# Interface variants of a nanobody against a DUF448 protein

The starting design was a 126-residue nanobody modelled against a DUF448 domain-containing protein from Actinomycetes.

Target sequence: MAGPSPHRPERTCIGCRETAPRDQLMRLVREPAPDGTAPQIRLDPRKVAPGRGAWLHPDASCLDLALRRGGLARSFRGAVRTDQLLGDLEAFEPTIQWK

Starting design: EVQLLESGGGLVQPGGSLRLSCAASGFTFSSSIMSWVRQAPGKGPEWVSGIIGNGDSTYYADSVQGRFTISRDNSKNTLYLQMNSLRAEDTAVYYCARIPFLAVGRKKGRGGDASRGQGTLVTVSS

Folding the sequences together gives this model.
Amino acid sequence: MAGPSPHRPERTCIGCRETAPRDQLMRLVREPAPDGTAPQIRLDPRKVAPGRGAWLHPDASCLDLALRRGGLARSFRGAVRTDQLLGDLEAFEPTIQWK
Amino acid sequence: EVQLLESGGGLVQPGGSLRLSCAASGFTFSSSIMSWVRQAPGKGPEWVSGIIGNGDSTYYADSVQGRFTISRDNSKNTLYLQMNSLRAEDTAVYYCARIPFLAVGRKKGRGGDASRGQGTLVTVSS
């Protein structure tokens, strides 16, 4: 009897809501603000930062859907700031496999 | 073929204003996240501002928050940056860029399509 298929961890993209292997997705994390204001959403390019994460296909439509009103706040269960995210994507652009 | 053409740069005194434009073609502009990136002489690129495809959410680097306004006109495939209260440190070549296709057209030439235009120079000098 063959054993279970090789397991690749899967995550749900918060843009399109489809599952994909985690190595095909970007990870977003919440960075708490020290002054108690809403936390920033940051790119976690190594996928190792502690805490709650969200996962996203590296493509235009999924990114656009995630940034529309309410999407990230629902995923992170609270108000969030996204002021830094596009800058993070620009800084790490050479390592992102955009579709 | 993706093409982006920036315009509107020039010489302006501190405290002045400029409006940059970017004409876009070769892709579905209204569904693309667009950004402005600037590069000052001798420095690396610095992300300035971004806007989602339908225009409802805008984003700014801390260094320009409250002074710059990004906007788009999807009927004209045009991206804008209104720059007010300009300072000497805003001097740079400003590029219109699309996210997430920056990697496709950057230095490795992946796919060959342009991810940013040739840039438009803004000089803020007294």
């Amino acid at each position: 009897m063959a054993g279970p298929s090789p397991h690749r961890p899967e995550r749900t993209c918060i843009g399109c809501r489809e599952t994909a292997p985690r190595d095909q997705l970007m990870r977003l994390v919440r960075e708490p603000a020290p002054d108690g204001t809403a936390p920033q959403i940051r790119l976690d390019p190594r996928k190792v930062a502690p805490g709650r994460g969200a996962w996203l296909h590296p493509d235009a439509s999924c990114l656009d859907l995630a940034l529309r009103r309410g999407g990230l706040a629902r995923s992170f269960r609270g108000a969030v700031r996204t002021d830094q995210l596009l800058g993070d994507l620009e800084a790490f652009e050479p390592t992102i496999q955009w579709k | 073929e993706v093409q982006l053409l920036e315009s509107g740069g020039g010489l302006v005194q501190p405290g002045g204003s400029l409006r940059l434009s970017c004409a876009a073609s070769g892709f579905t502009f209204s569904s693309s996240i667009m950004s402005w990136v600037r590069q000052a002489p001798g420095k690396g690129p610095e992300w300035v501002s971004g806007i989602i495809g339908n225009g409802d959410s805008t984003y700014y680097a801390d260094s320009v928050q409250g002074r710059f306004t990004i906007s788009r006109d999807n009927s004209k495939n045009t991206l804008y940056l209104q720059m007010n209260s300009l300072r000497a440190e805003d001097t740079a070549v400003y590029y219109c860029a699309r996210i997430p296709f920056l990697a496709v057209g950057r230095k490795k030439g992946r796919g060959g399509d342009a991810s940013r235009g040739q840039g438009t120079l803004v000089t803020v000098s007294s």

Binder Ile33 (CDR1) and Ile52, Gly53 and Tyr59 (CDR2) lay along the target helix bearing Leu63, Asp64, Leu67 and Arg68. Framework Trp47 covered target Leu86, Gly87 and Glu90, while CDR3 reached the target's loop residues Glu93 and Trp98. Numbering is sequential along each chain, rather than by an antibody scheme.

All structures and binding outcomes here were computed, not measured. Each variant was made from the baseline, the best design so far, and compared with it.

## 1. Ile52Asp

Binder Ile52 rested against target Leu67 and Arg68. Ile52Asp is best thought of as a predicted downgrade to binding. The variant could not be placed reliably; a carboxylate probably suited the leucine surface poorly, despite the neighbouring arginine.

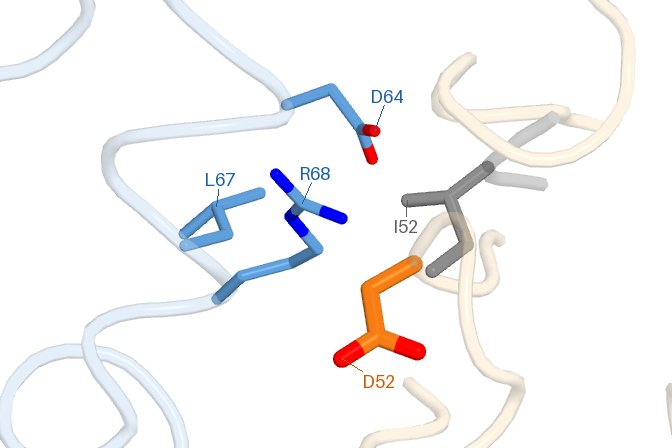
Ile52Asp, with the old side chain gray, the new one orange, and target Asp64, Leu67 and Arg68 blue. Only one of the repeated predictions is pictured each time, with dashes for its possible hydrogen bonds; some don't hold up in repeat predictions, and the text doesn't count them.

## 2. Gly50Tyr

Binder Gly50, in CDR2, only grazed target Leu86. Our calculations indicated that Gly50Tyr disfavored complex formation. No dependable arrangement emerged, perhaps because there was no room for a ring.

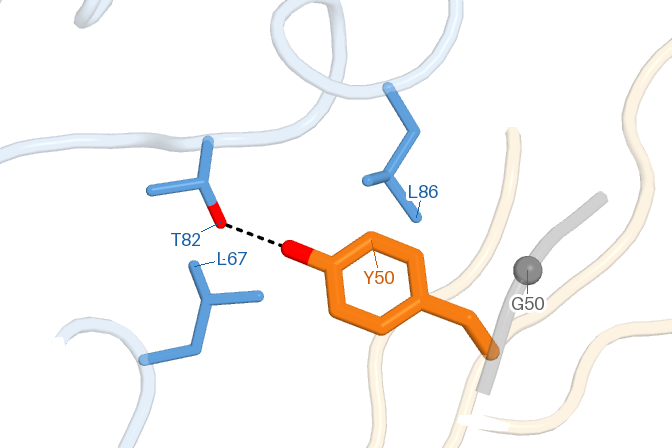
Gly50Tyr with target Leu67, Thr82 and Leu86.

## 3. Leu102Gly

The binder was changed by Leu102Gly, removing a CDR3 side chain that leaned on target Glu93. What followed for predicted binding was essentially no net effect, and the baseline stood. Glycine kept only marginal contact with Glu93, suggesting that the leucine had contributed little.

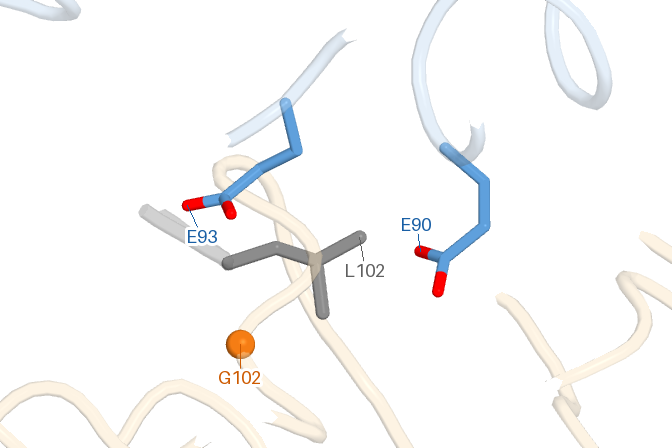
Leu102Gly with target Glu90 and Glu93.

## 4. Tyr59Val/Pro100Ile

Binder Tyr59 spanned target Leu67, Thr82 and Leu86, and Pro100 in CDR3 met target Trp98. With both edits made, modelled binding was compromised. The pose became uncertain. Valine may have been too short to replace the ring, although neither edit was tested alone.

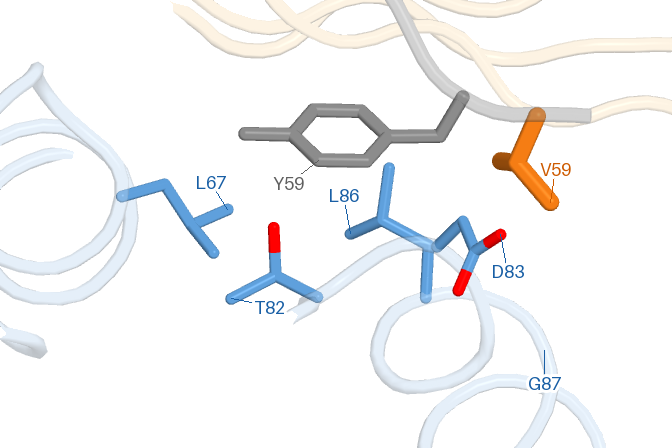
Tyr59Val with target Leu67, Thr82, Asp83, Leu86 and Gly87.

## 5. Gly53Ser/Phe101Leu

The backbone of binder Gly53 hydrogen-bonded to target Asp64, whereas Phe101 in CDR3 had no lasting contact. The pair can be regarded as a predicted upgrade to binding, and it became the baseline.

Ser53 kept the backbone bond and added a side-chain hydrogen bond to Asp64, while Leu101 found no steady partner. The pose shifted, and binder Ile99 left target Trp98. A small hydroxyl donor plausibly suited the carboxylate, but the credit could not be divided between the edits.

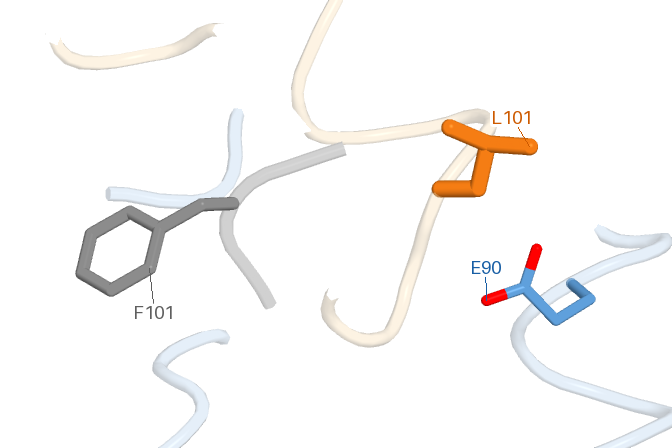
Phe101Leu with target Glu90, the old binder laid onto the new pose.

## 6. Gly50Arg

Binder Gly50 still brushed target Leu86. Our calculations indicated that Gly50Arg strongly disfavored complex formation. No trustworthy pose was found. As with tyrosine, bulk was the likely problem, here compounded by a charge beside a hydrophobic residue.

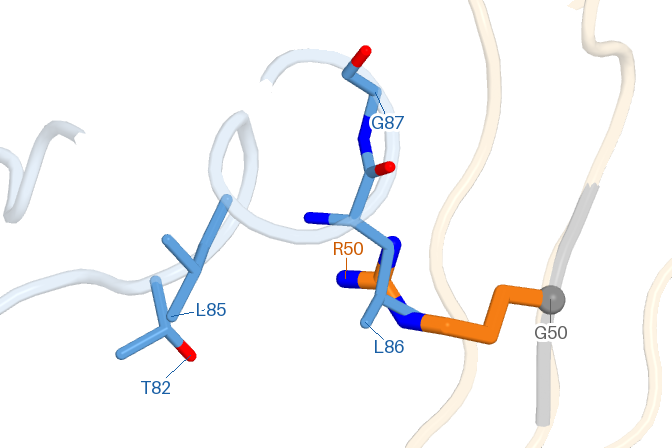
Gly50Arg laid onto the earlier design's pose, with target Thr82, Leu85, Leu86 and Gly87.

## 7. Ile52Phe/Ile99Pro

The binder was changed at Ile52, which contacted target Leu67 and Arg68, and at Ile99 in CDR3, which skimmed target Ala60, Leu86 and Glu90. What followed was severe impairment of predicted binding. The complex could not be modelled confidently. Phenylalanine may have crowded the helix, or proline may have distorted CDR3.

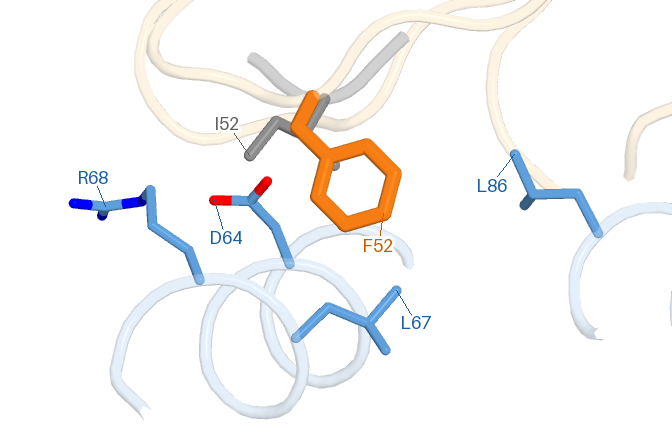
Ile52Phe with target Asp64, Leu67, Arg68 and Leu86.

## 8. Ser53Lys/Arg106Glu

Binder Ser53 hydrogen-bonded to target Asp64; Arg106 in CDR3 had no regular partner. The prediction was that, if these edits were made, binding would be compromised.

Lys53 lay against Asp64 and formed a salt bridge with it. In the shifted pose, binder Ile33 traded target Asp64 for Ala60, binder Val37 met target Glu90, and the backbones of binder Leu102 and target Ala60 hydrogen-bonded. These contacts did not explain the decline.

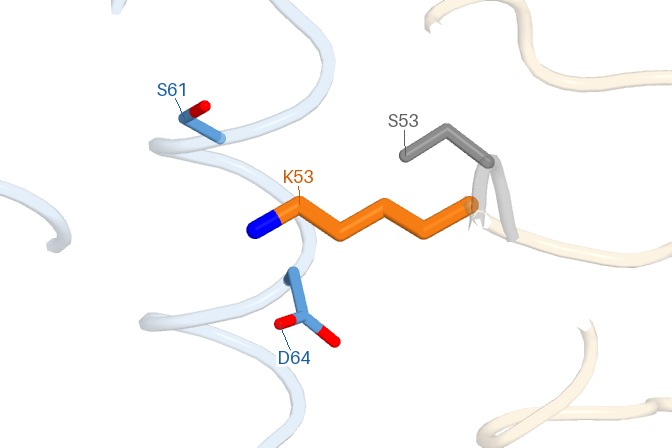
Ser53Lys with target Ser61 and Asp64, the old binder laid onto the new pose.

## 9. Ser57Lys

Binder Ser57, in CDR2, made no persistent contact with the target. Ser57Lys amounted to an upgrade in computed binding and was carried forward.

Lys57 lay along target Leu67 and hydrogen-bonded to its backbone, while binder Tyr59 regained contact with that leucine. Lysine's length probably let its methylene groups cover the hydrophobic side chain while its amine reached the carbonyl.

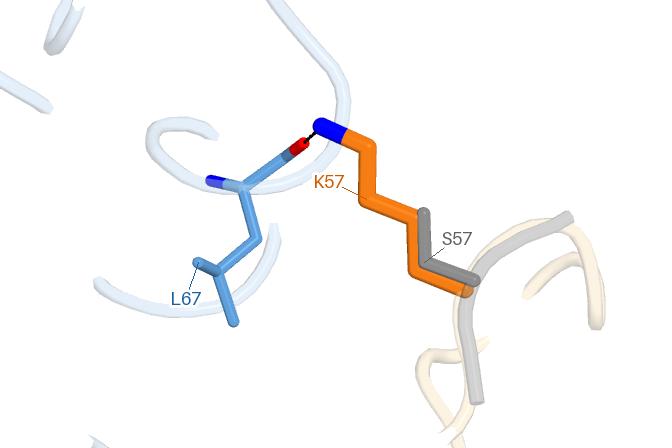
Ser57Lys with target Leu67.

## 10. Ile51Tyr

Binder Ile51, in CDR2, made only glancing contact with target Leu86. Our calculations indicated that Ile51Tyr heavily disfavored complex formation. No reliable pose resulted. This position usually faces the nanobody core, so tyrosine may have disturbed the support for CDR2.

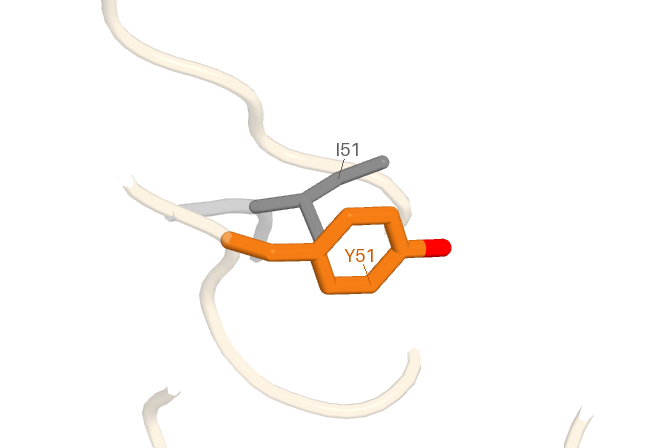
Ile51Tyr, with no target residue close enough to be drawn.

## 11. Gly50Val/Gly112Tyr

The binder was changed at Gly50 and at Gly112 in CDR3, which lightly touched target Leu86 and Thr95, respectively. A large impairment of predicted binding followed.

Val50 pressed against Leu86, Tyr112 had no stable partner, and the pose shifted. Among other rearrangements, binder Leu101 and Arg106 lost contacts they had by then acquired with target Asp59 and His57. Even valine may have been too large at position 50, although Tyr112 could also have been responsible.

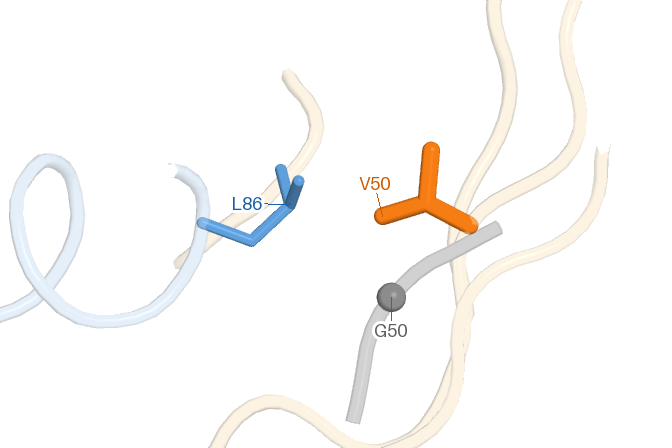
Gly50Val with target Leu86.

## 12. Ile52Thr/Ser53Gly

Binder Ile52 and Ser53 together engaged target Asp64, Leu67 and Arg68. With both shortened, binding was expected to be greatly compromised. The binder adopted a different pose, with Thr52 just reaching target Gly87, Asp88 and Ala91, and Gly53 disengaged. Losing hydrophobic surface and a hydrogen bond together may have released CDR2 from its helix.

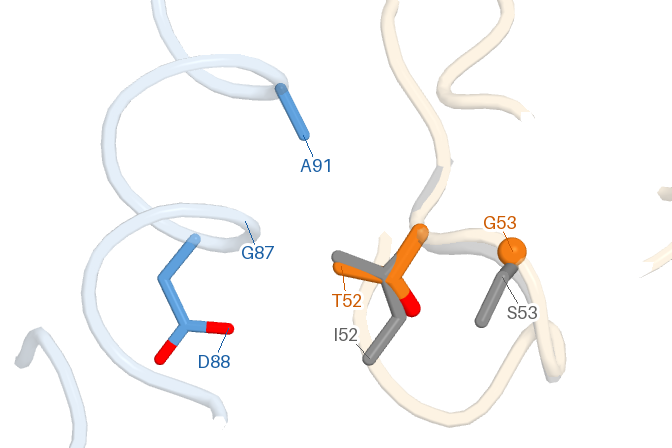
Ile52Thr/Ser53Gly with target Gly87, Asp88 and Ala91, the old binder laid onto the new pose.

## 13. Ile52Glu/Val104Met

Binder Ile52 sat against target Leu67 and Arg68, and Val104 in CDR3 against target Pro58. This pair should be seen as a major predicted downgrade to binding. The binder's placement was unresolved. Glutamate, like aspartate, probably matched the leucine surface poorly, though methionine's effect was not isolated.

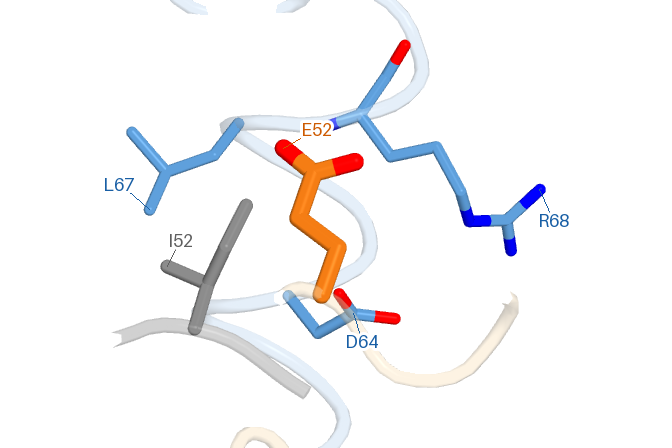
Ile52Glu with target Asp64, Leu67 and Arg68.

## 14. Ile33Tyr

Binder Ile33 nestled against target Leu63 and Asp64. Our calculations indicated that Ile33Tyr strongly disfavored complex formation.

Tyr33 kept both partners and added target Leu67 and Leu86. Binder Ser35 gained a hydrogen bond to target Glu90, and binder Leu102 met target Pro58, but CDR3 lost its contacts with target Asp59 and His57. The ring may have crowded the interface, although the contacts gave no clear explanation.

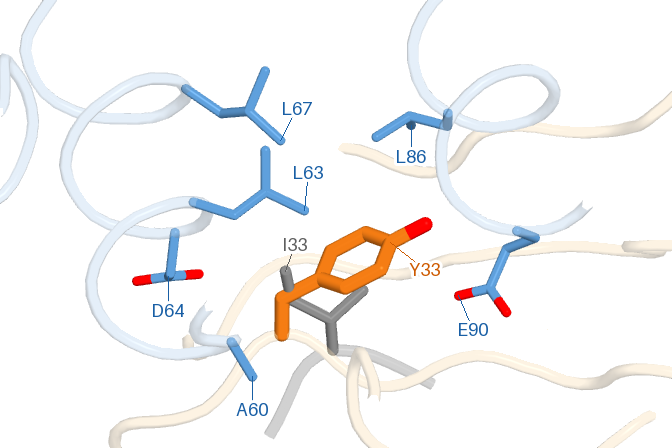
Ile33Tyr with target Ala60, Leu63, Asp64, Leu67, Leu86 and Glu90.

## 15. Pro100Gln/Val104Leu

The binder was changed at Pro100, then resting on target Thr95, and Val104, which adjoined target Pro58. What followed for predicted binding was enhancement, and both edits entered the baseline.

Gln100 held no steady contact, while Leu104 settled against target Phe92. As the pose shifted, framework Gln39 and Pro45 met target Ile96, the backbone of binder Leu102 hydrogen-bonded to target Glu93, and binder Arg106 left target His57. Leucine's longer hydrophobic reach, release of the proline constraint, or both may have reseated CDR3.

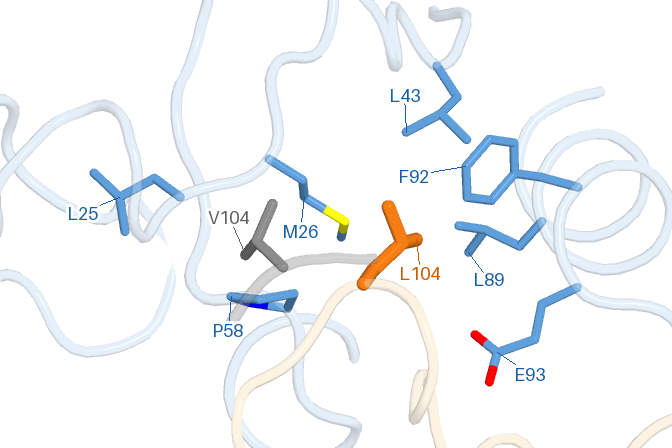
Val104Leu with target Leu25, Met26, Leu43, Pro58, Leu89, Phe92 and Glu93.

## 16. Ile52Thr/Leu104Pro

Binder Ile52 contacted target Leu67 and Arg68, and binder Leu104 contacted target Phe92. If these edits were made, the calculations suggested, binding would be compromised.

Thr52 retained both partners, but Pro104 lost Phe92. Framework Gln39 and Pro45 left target Ile96 as other contacts formed nearby, and binder Ile33 left target Leu86. Losing the Phe92 contact was a plausible cause, though threonine may have contributed.

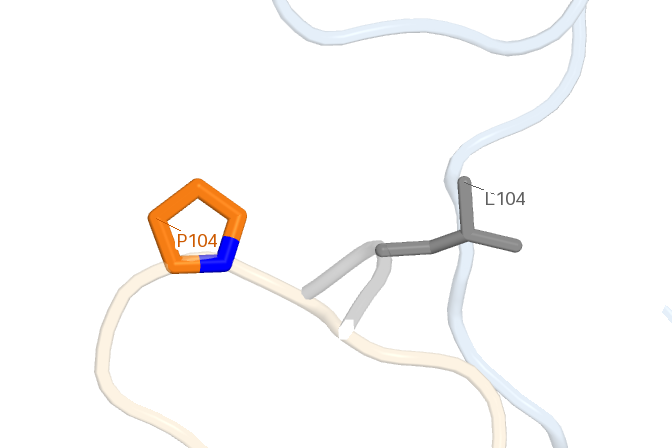
Leu104Pro, the old binder laid onto the new pose, with no target residue close enough to be drawn.

## The best design and the target's preferences

Variant 15 was the best overall, carrying Gly53Ser/Ser57Lys/Pro100Gln/Phe101Leu/Val104Leu. Its predicted binding was far better than that of the starting design, and its interface was modelled with confidence.

Final design: EVQLLESGGGLVQPGGSLRLSCAASGFTFSSSIMSWVRQAPGKGPEWVSGIISNGDKTYYADSVQGRFTISRDNSKNTLYLQMNSLRAEDTAVYYCARIQLLALGRKKGRGGDASRGQGTLVTVSS

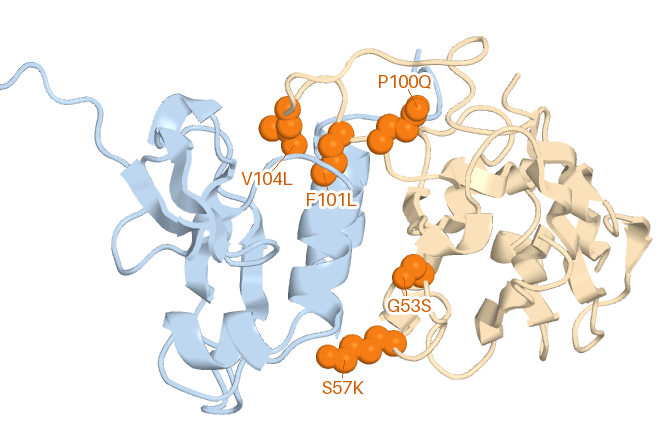
The final complex, with the target pale blue, the binder pale orange, and side chains that differ from the start as orange spheres.

The predictions favored a binder that covered the target's helical surface around Leu63, Leu67 and Leu86 with aliphatic Ile33 and Ile52 and aromatic Trp47 and Tyr59. Beside these, they favored a small donor, Ser53, for target Asp64 and a long one, Lys57, for the backbone of target Leu67. Of the retained edits, only Ser57Lys was tested alone.

In the preferred CDR3, Leu101 lay against target Pro58, Asp59 and Leu89, Leu104 met target Phe92, and the backbone at positions 102 and 103 hydrogen-bonded to target Glu93. Framework Val37, Gln39, Pro45, Tyr95 and Arg116 surrounded target Ile96.

The predictions disfavored replacing binder Gly50 with larger residues, placing tyrosine at 33 or 51, and putting an acid at 52; every variant that replaced Ile52 ranked lower. Neither a new salt bridge nor a side chain with more partners was sufficient to improve predicted binding.